# Reading an antibody interface along a strand of a DUF4440 protein

A glutamate stood out at this site: its acidic side chain lay beside a patch of hydrophobic residues, with an antibody loop curled around it. It belonged to the target, a DUF4440 domain-containing protein from Gammaproteobacteria. The binder was an antibody Fv, with heavy (HC) and light (LC) chains numbered sequentially along each. All structures and outcomes here were computed from predicted interfaces, and none was measured.

Target sequence: MKQLSEIRSNWHNSFLRGDVEILKDIEMPSFKAVNELGIECRDARYSTINKRVSDGRWFKSSVYASDVSLDILELGDTCIITGLGEIRSKDSTIRRIFFSEIWIKINEGWKINQIHTSNANI

Starting design: VH: EVQLVESGGGLMRPGGSLKLSCAASGFTFNNYYDSWVRQTPEKRLEWVAYISSKGLFVYYADTEKGRFTISRDNAKNTLYLQLSSLKIEDTAMYYCVRVVNLRTGLLYWGQGTSVTVSS VL: DIKMTQSPSSMYASLGERVTFTCKASQDIQNYLSWFQQRPGKSPKTLIYRASNLADGVPSRFSGSGSGQDYSLTISSLEYEDMGVYFCLQLFALQKTFGGGTKLELK

Folding the sequences together gives this model.
């Protein structure tokens, strides 16, 4: 069983690469992504990612995620992670994001069930 | 009465290994981070590593990445630091530190255990 | 990494004086700032957390202030037991960093 920190890192990397097959392994079927534009269910999210990857409109391979600030609330089989993150290219910050993540431990391991994001000033 | 008691320090040669321990008692809060903070002979304080209370997250300072392993045994209420590939610059007093949560920043310090690395 | 700069590096003061230490962060740390006292031969002891909150058992002559990048610790009337080194710490970033300390000595 991988530690949650390793699974979460793989989740970040897989999202930025648009690797929907790995995302399916980490995201619950009930996963929701929430922001100011609305609520995106998992299958709709995968369709959007696949389309943007095929159109060349997804993240460039040089882009990576970095946590700036992070706090973790451990509640048995649930873990709530809040913080401030950045999407970076080389030495530049492309986006800063406040986030709240809900992770759930099931028989297969840790899975993410929800993320809520909002843009932060750079 | 809260208490953190470190042990396992000593004198080592460069390239050696050492395992530090910290026994915790008297704490009542459920969510916290346990950490190792060291103080160099020049009296500078450096945060070495920390681990969440259930062990779900660990963080290592960039300078110690790959050489140290932080772990915990919650049945024994004990925190560990495995030091490997020791260098002279790892010479320090190693403190066990419990943090209520990062937002608050209230730290409880142990008394320290001394590590000396010399040839 | 967020660099924490403390000034002065050392300070002489007399009993009963008002003493102020400063700590500057290389970026906004949103009040995730703690102050510690280390008496000679002892481990550090938390004085202030979240920039301005007094830790339990710490005398009321200690106070903290500041925001953003600039923080201060004040002792309103210096007592003999206040001698030692004072450190600040930012807890905002994943990499936690201490200031270099300010040594307080009696005149």
């Amino acid at each position: 069983m991988k530690q949650l920190s390793e699974i979460r890192s793989n989740w970040h990397n897989s999202f930025l690469r648009g690797d929907v097959e790995i995302l399916k392994d980490i995201e619950m079927p009930s996963f929701k992504a929430v922001n100011e534009l609305g609520i995106e269910c998992r299958d709709a999210r995968y369709s959007t990612i696949n389309k943007r990857v095929s159109d060349g409109r997804w993240f460039k391979s040089s882009v990576y995620a970095s946590d700036v600030s992070l706090d973790i609330l451990e509640l048995g089989d649930t873990c709530i992670i809040t913080g401030l993150g950045e999407i970076r290219s080389k030495d530049s910050t492309i986006r800063r994001i406040f986030f709240s993540e809900i992770w759930i431990k099931i028989n297969e391991g840790w899975k993410i069930n929800q993320i809520h994001t909002s843009n932060a000033n750079i | 009465e809260v208490q953190l008691v470190e042990s396992g320090g000593g004198l080592m040669r460069p390239g050696g290994s050492l395992k530090l321990s910290c026994a915790a008692s008297g704490f009542t809060f459920n969510n916290y981070y346990d950490s190792w903070v060291r103080q160099t002979p020049e009296k500078r304080l450096e945060w070495v590593a920390y681990i969440s209370s259930k062990g779900l997250f660990v963080y290592y300072a960039d300078t110690e990445k790959g050489r140290f392993t932080i772990s915990r045994d919650n049945a024994k209420n004990t925190l560990y630091l495995q030091l490997s590939s020791l260098k002279i610059e790892d010479t320090a007093m190693y403190y066990c530190v419990r943090v209520v949560n990062l937002r608050t920043g209230l730290l409880y310090w142990g008394q320290g255990t001394s590590v000396t690395v010399s040839s | 990494d967020i660099k924490m700069t403390q000034s002065p590096s050392s300070m002489y003061a007399s009993l009963g004086e008002r003493v102020t230490f400063t700590c500057k962060a290389s970026q906004d740390i949103q009040n995730y700032l703690s102050w510690f006292q280390q008496r000679p031969g002892k481990s550090p002891k938390t004085l202030i957390y979240r920039a301005s909150n007094l830790a339990d058992g710490v005398p009321s002559r200690f106070s903290g202030s500041g925001s953003g990048q600039d923080y201060s610790l004040t002792i309103s009337s210096l007592e003999y037991e206040d001698m030692g080194v004072y450190f600040c710490l930012q807890l905002f970033a994943l990499q936690k960093t201490f200031g270099g300390g300010t040594k307080l000595e009696l005149k």

That glutamate, Glu74, sat near the end of a target strand that included Asp67 through Leu75. In the starting model, CDR-H2 hydrogen-bonded to it through the side chains of HC Ser52 and Ser53 and the backbone of HC Ser53, Lys54 and Leu56. CDR-H1 met the strand at Asp71 through Glu74, while CDR-L3 covered Asp67 through Leu70. Each step made one swap in the best design so far.

## The heavy-chain loops around Glu74

The first step, HC Phe57His, ranked lower than the starting design. The CDR-H2 phenylalanine had rested against the target's Leu4, Ser5, Leu70, Ile72 and Ile81, whereas histidine reached only Leu70 and Ile72. LC Phe92 picked up a contact with the target's Leu84, but HC Tyr33 lost its hydrogen bond to Asp71. A polar ring may have suited this largely hydrophobic patch poorly, and the lost bond may have added to the cost.

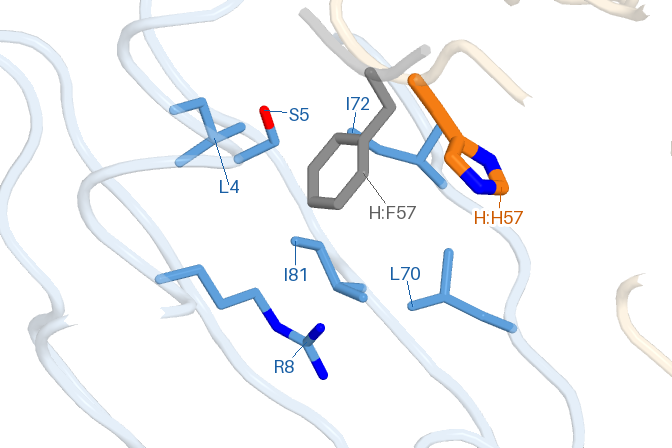
HC Phe57His is shown near the target's Leu4, Leu70, Ile72 and Ile81, with the old side chain gray, the new one orange and target residues blue. Each close-up shows one of several predicted models, with close polar atoms joined by dashes; a bond that most other predictions lack is treated as absent in the text.

HC Lys54Asn was predicted to diminish binding sharply. Lysine had lain against the target's Glu74 and hydrogen-bonded to it through the backbone; with asparagine, the antibody could not be placed reliably. Asparagine can offer the same backbone bond, so the missing ingredient may have been lysine's long chain or its positive charge near the acid.

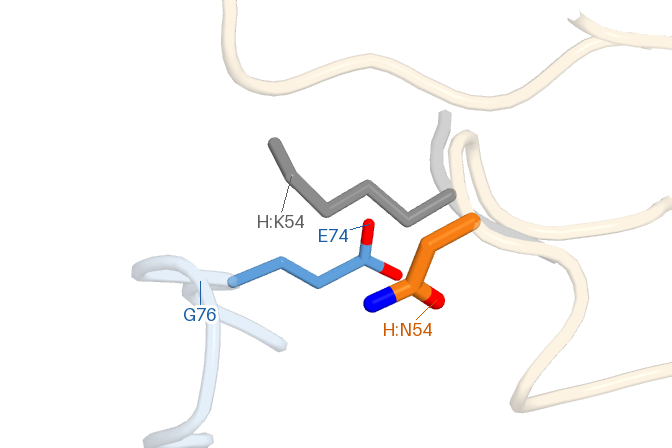
HC Lys54Asn is shown with the target's Glu74 and Gly76.

The next step, HC Leu56Gly, also ranked far lower. Leucine had nestled among the target's Leu4, Glu74, Cys79 and Trp110 while its backbone bonded to Glu74. The glycine variant gave no dependable model of the complex. Removing the side chain probably left this hydrophobic recess empty and may have loosened the loop as well.

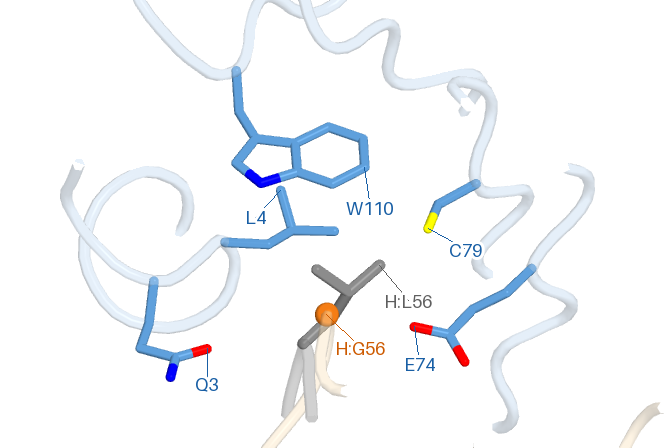
HC Leu56Gly is shown among the target's Leu4, Glu74, Cys79 and Trp110.

In CDR-H1, HC Asn31Lys was predicted to diminish binding greatly. Asparagine had touched the target's Leu73 and hydrogen-bonded to the backbone of Glu74, but the lysine variant had no trustworthy placement. A positive charge near a glutamate can look attractive, yet the partner here was the glutamate's main chain, which a short amide plausibly met better. The starting design remained the best so far.

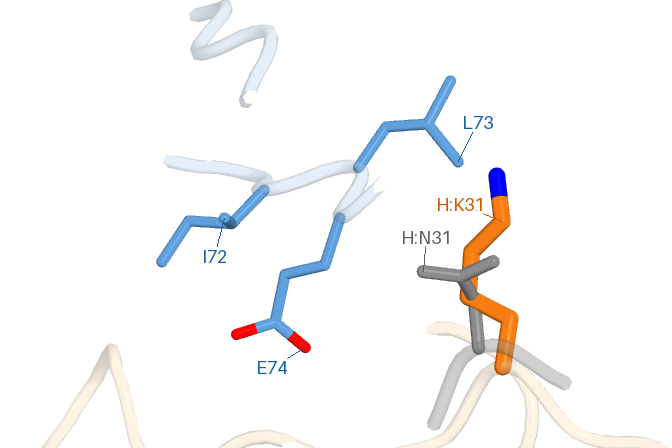
HC Asn31Lys, with the variant laid onto the earlier design's pose, is shown beside the target's Ile72, Leu73 and Glu74.

## CDR-L3 at Val68

LC Ala93Phe was predicted to boost binding. Alanine had only grazed the target's Val68, whereas phenylalanine settled against it, and neighbouring LC Leu94 gained a contact with Ser69. The larger side chain probably covered hydrophobic surface that a methyl group had left exposed. This variant became the best design so far, and later steps kept LC Phe93.

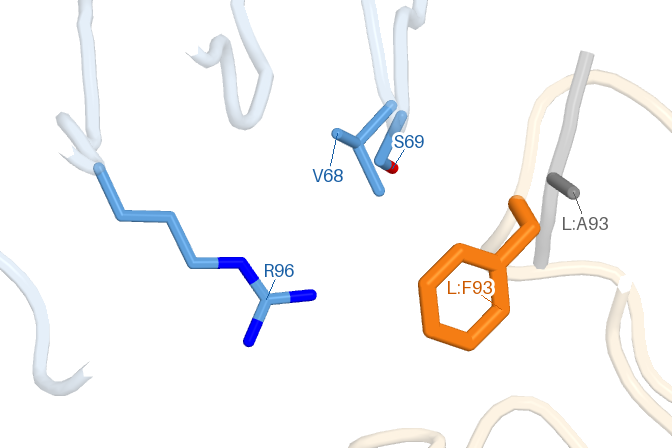
LC Ala93Phe is shown with the target's Val68, Ser69 and Arg96.

## The recess beside Cys79 and Trp110

HC Leu56Ile ranked lower than the best design so far. Isoleucine preserved the backbone bond to the target's Glu74 and the contacts with Leu4, Glu74 and Trp110, but no longer reached Cys79. The two side chains are isomers, with isoleucine branching closer to the backbone. The result suggested that shape mattered in this recess as well as hydrophobicity.

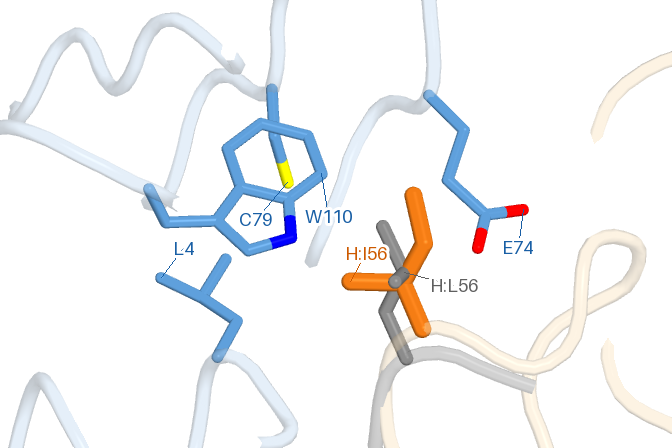
HC Leu56Ile is shown with the target's Leu4, Glu74, Cys79 and Trp110.

## CDR-L3 along Asp67 to Leu70

With LC Leu94Phe, the design ranked far lower. Leucine had lain against the target's Asp67, Ser69 and Leu70 and shared a main-chain hydrogen bond with Val68. No convincing complex emerged for phenylalanine. Backbone pairing holds a residue close to its partner strand, so there may have been little room for a rigid ring.

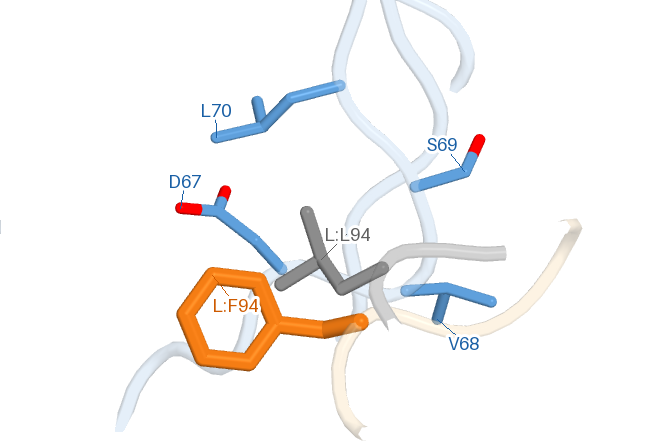
LC Leu94Phe is shown along the target's Asp67, Val68, Ser69 and Leu70.

LC Leu94Asp was predicted to diminish binding, though less severely. Aspartate kept the main-chain bond to the target's Val68 and the contact with Ser69, and it hydrogen-bonded to the backbone of Leu70. However, it gave up leucine's packing against Asp67 and Leu70 and put a negative charge close to Asp67. Repulsion and lost hydrophobic contact probably outweighed the new bond.

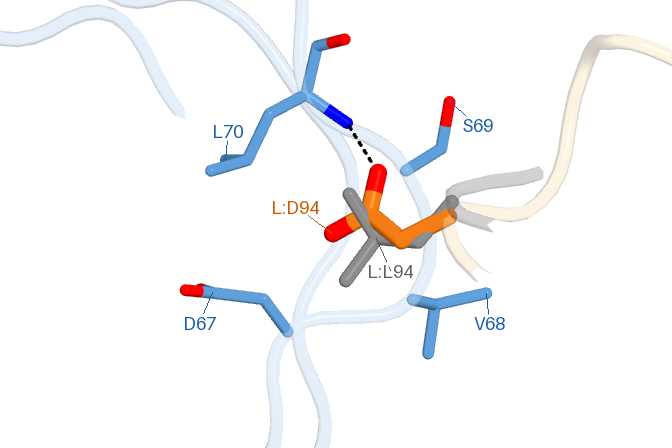
LC Leu94Asp is shown beside the target's Asp67, Val68, Ser69 and Leu70.

A steep drop in rank followed LC Leu94Tyr. As with phenylalanine, leucine's fit along the strand gave way to a model too uncertain to read for contacts. The added hydroxyl offered no rescue. Both aromatic swaps fared worse than the compact aspartate, which pointed to bulk as the greater difficulty at this position.

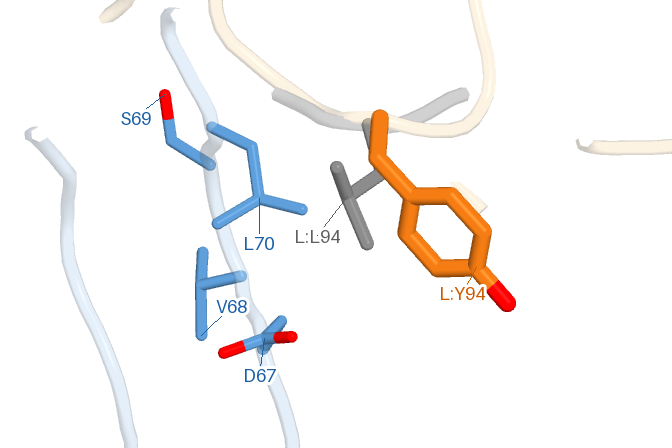
LC Leu94Tyr is shown against the target strand from Asp67 to Leu70.

LC Phe92Leu ranked lower too. In the best design so far, phenylalanine touched the target's Ser69 and Leu84, and its backbone hydrogen-bonded to Ser69. Leucine lost that bond and the Leu84 contact, merely brushing Ser69. HC Arg103 in CDR-H3 formed a new hydrogen bond to Ser69, evidently without making up the difference. The broad ring may have been needed to reach Leu84 and keep the loop seated.

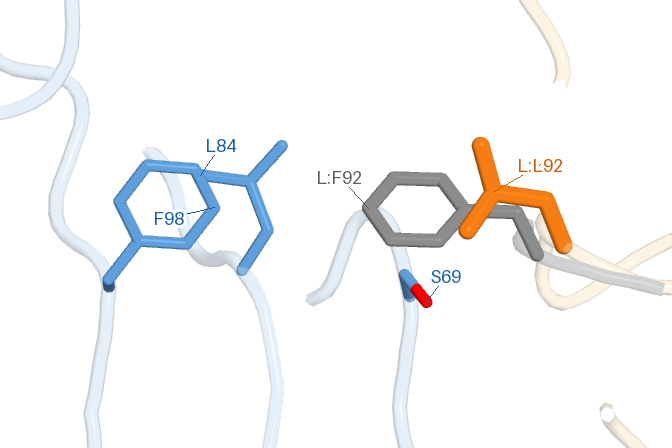
LC Phe92Leu is shown with the target's Ser69, Leu84 and Phe98.

## CDR-H2 between Ile72 and Glu74

HC Leu56Phe was predicted to diminish binding. The ring still met the target's Glu74 and Trp110, and the backbone bond to Glu74 survived, but leucine's contacts with Leu4 and Cys79 disappeared. HC Phe57 also lost Leu4 and Ile81, while HC Tyr33 lost its bond to Asp71. These wider losses suggested that the ring fitted the recess poorly and shifted its neighbours.

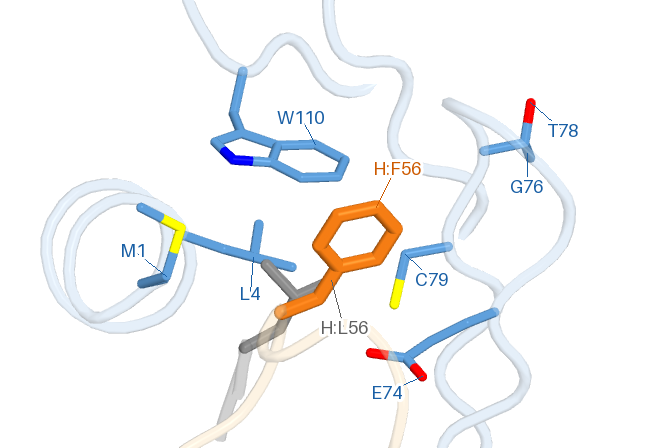
HC Leu56Phe is shown among the target's Leu4, Glu74, Cys79 and Trp110.

Next door, HC Phe57Val ranked lower. Of the target's Leu4, Ser5, Leu70, Ile72 and Ile81, all touched by phenylalanine, valine retained only Ile72. HC Leu56 also lost its contact with Cys79. A short side chain branched near the backbone may have disturbed the way the adjacent leucine sat in its recess.

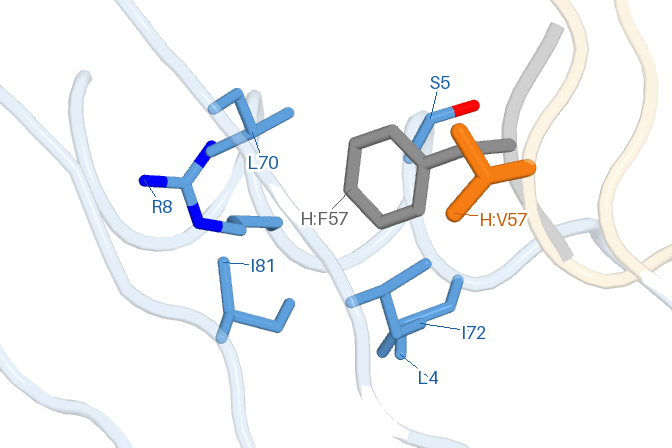
HC Phe57Val is shown near the target's Leu4, Leu70, Ile72 and Ile81.

HC Phe57Leu ranked higher and became the best design so far. Like valine, leucine kept only the target's Ile72 from phenylalanine's wider footprint. This time, however, HC Leu56 held on to Cys79 and gained a contact with Ile72. The contacts at position 57 did not explain the gain by themselves; leucine may have let its neighbour settle more snugly. A broader footprint was therefore no guarantee of a higher rank.

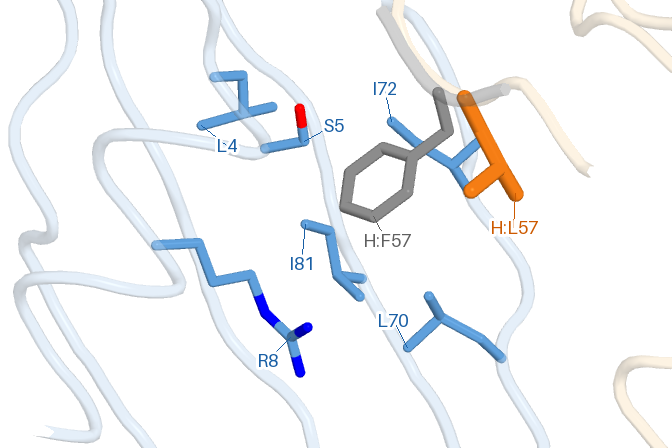
HC Phe57Leu is shown near the target's Leu4, Leu70, Ile72 and Ile81.

HC Ser53Ile was predicted to diminish binding markedly. Serine had bonded to the target's Glu74 through both backbone and hydroxyl, and isoleucine could keep only the backbone bond. HC Asn31 lost its bond to the Glu74 backbone, and HC Tyr33 and Leu56 both lost their packing against Ile72. Replacing a small hydrogen-bond donor with hydrophobic bulk beside a carboxylate apparently unsettled both CDR-H1 and CDR-H2.

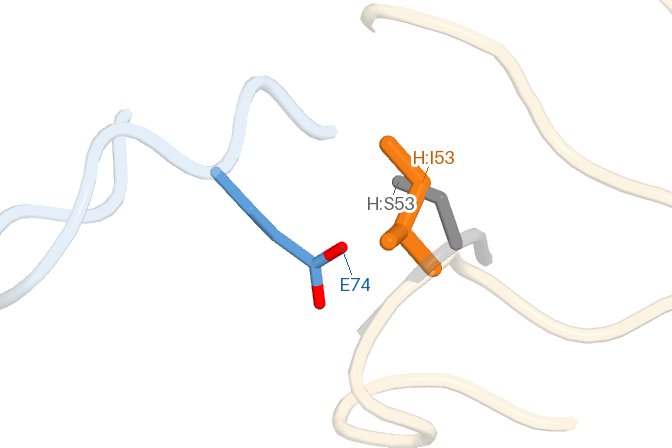
HC Ser53Ile is shown beside the target's Glu74.

## The whole interface

The best design overall carried LC Ala93Phe/HC Phe57Leu and ranked far higher than the start. Its predicted interface, which also had HC Leu102 of CDR-H3 against the target's Asp71, was of moderate confidence.

Final design: VH: EVQLVESGGGLMRPGGSLKLSCAASGFTFNNYYDSWVRQTPEKRLEWVAYISSKGLLVYYADTEKGRFTISRDNAKNTLYLQLSSLKIEDTAMYYCVRVVNLRTGLLYWGQGTSVTVSS VL: DIKMTQSPSSMYASLGERVTFTCKASQDIQNYLSWFQQRPGKSPKTLIYRASNLADGVPSRFSGSGSGQDYSLTISSLEYEDMGVYFCLQLFFLQKTFGGGTKLELK

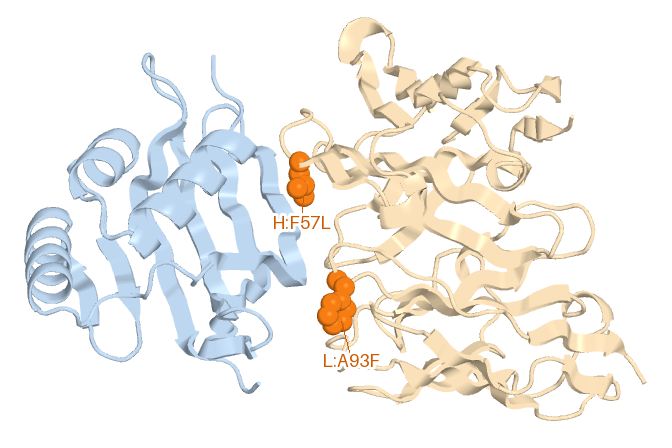
The whole final complex is shown with the target pale blue, the binder pale orange and the side chains that differ from the start as orange spheres.

Around the target's Glu74, the predictions favored small hydrogen-bonding side chains, serine at HC 53 and asparagine at HC 31, together with lysine at HC 54. HC Ser52 and Tyr33 supplied further hydrogen bonds but were never varied. For the hydrophobic surface around Leu4, Ile72, Cys79 and Trp110, they favored leucine at both HC 56 and HC 57. At the strand's other end, they favored phenylalanine at LC 92 and LC 93, against Leu84 and Val68 respectively, and leucine at LC 94.

The predictions disfavored hydrophobic bulk at HC 53, lysine at HC 31 and asparagine at HC 54. They also argued against emptying or enlarging HC 56, branching near the backbone at HC 56 or HC 57, histidine at HC 57, and shrinking LC 92. At LC 94, they favored avoiding both aromatic rings and a negative charge beside the target's Asp67.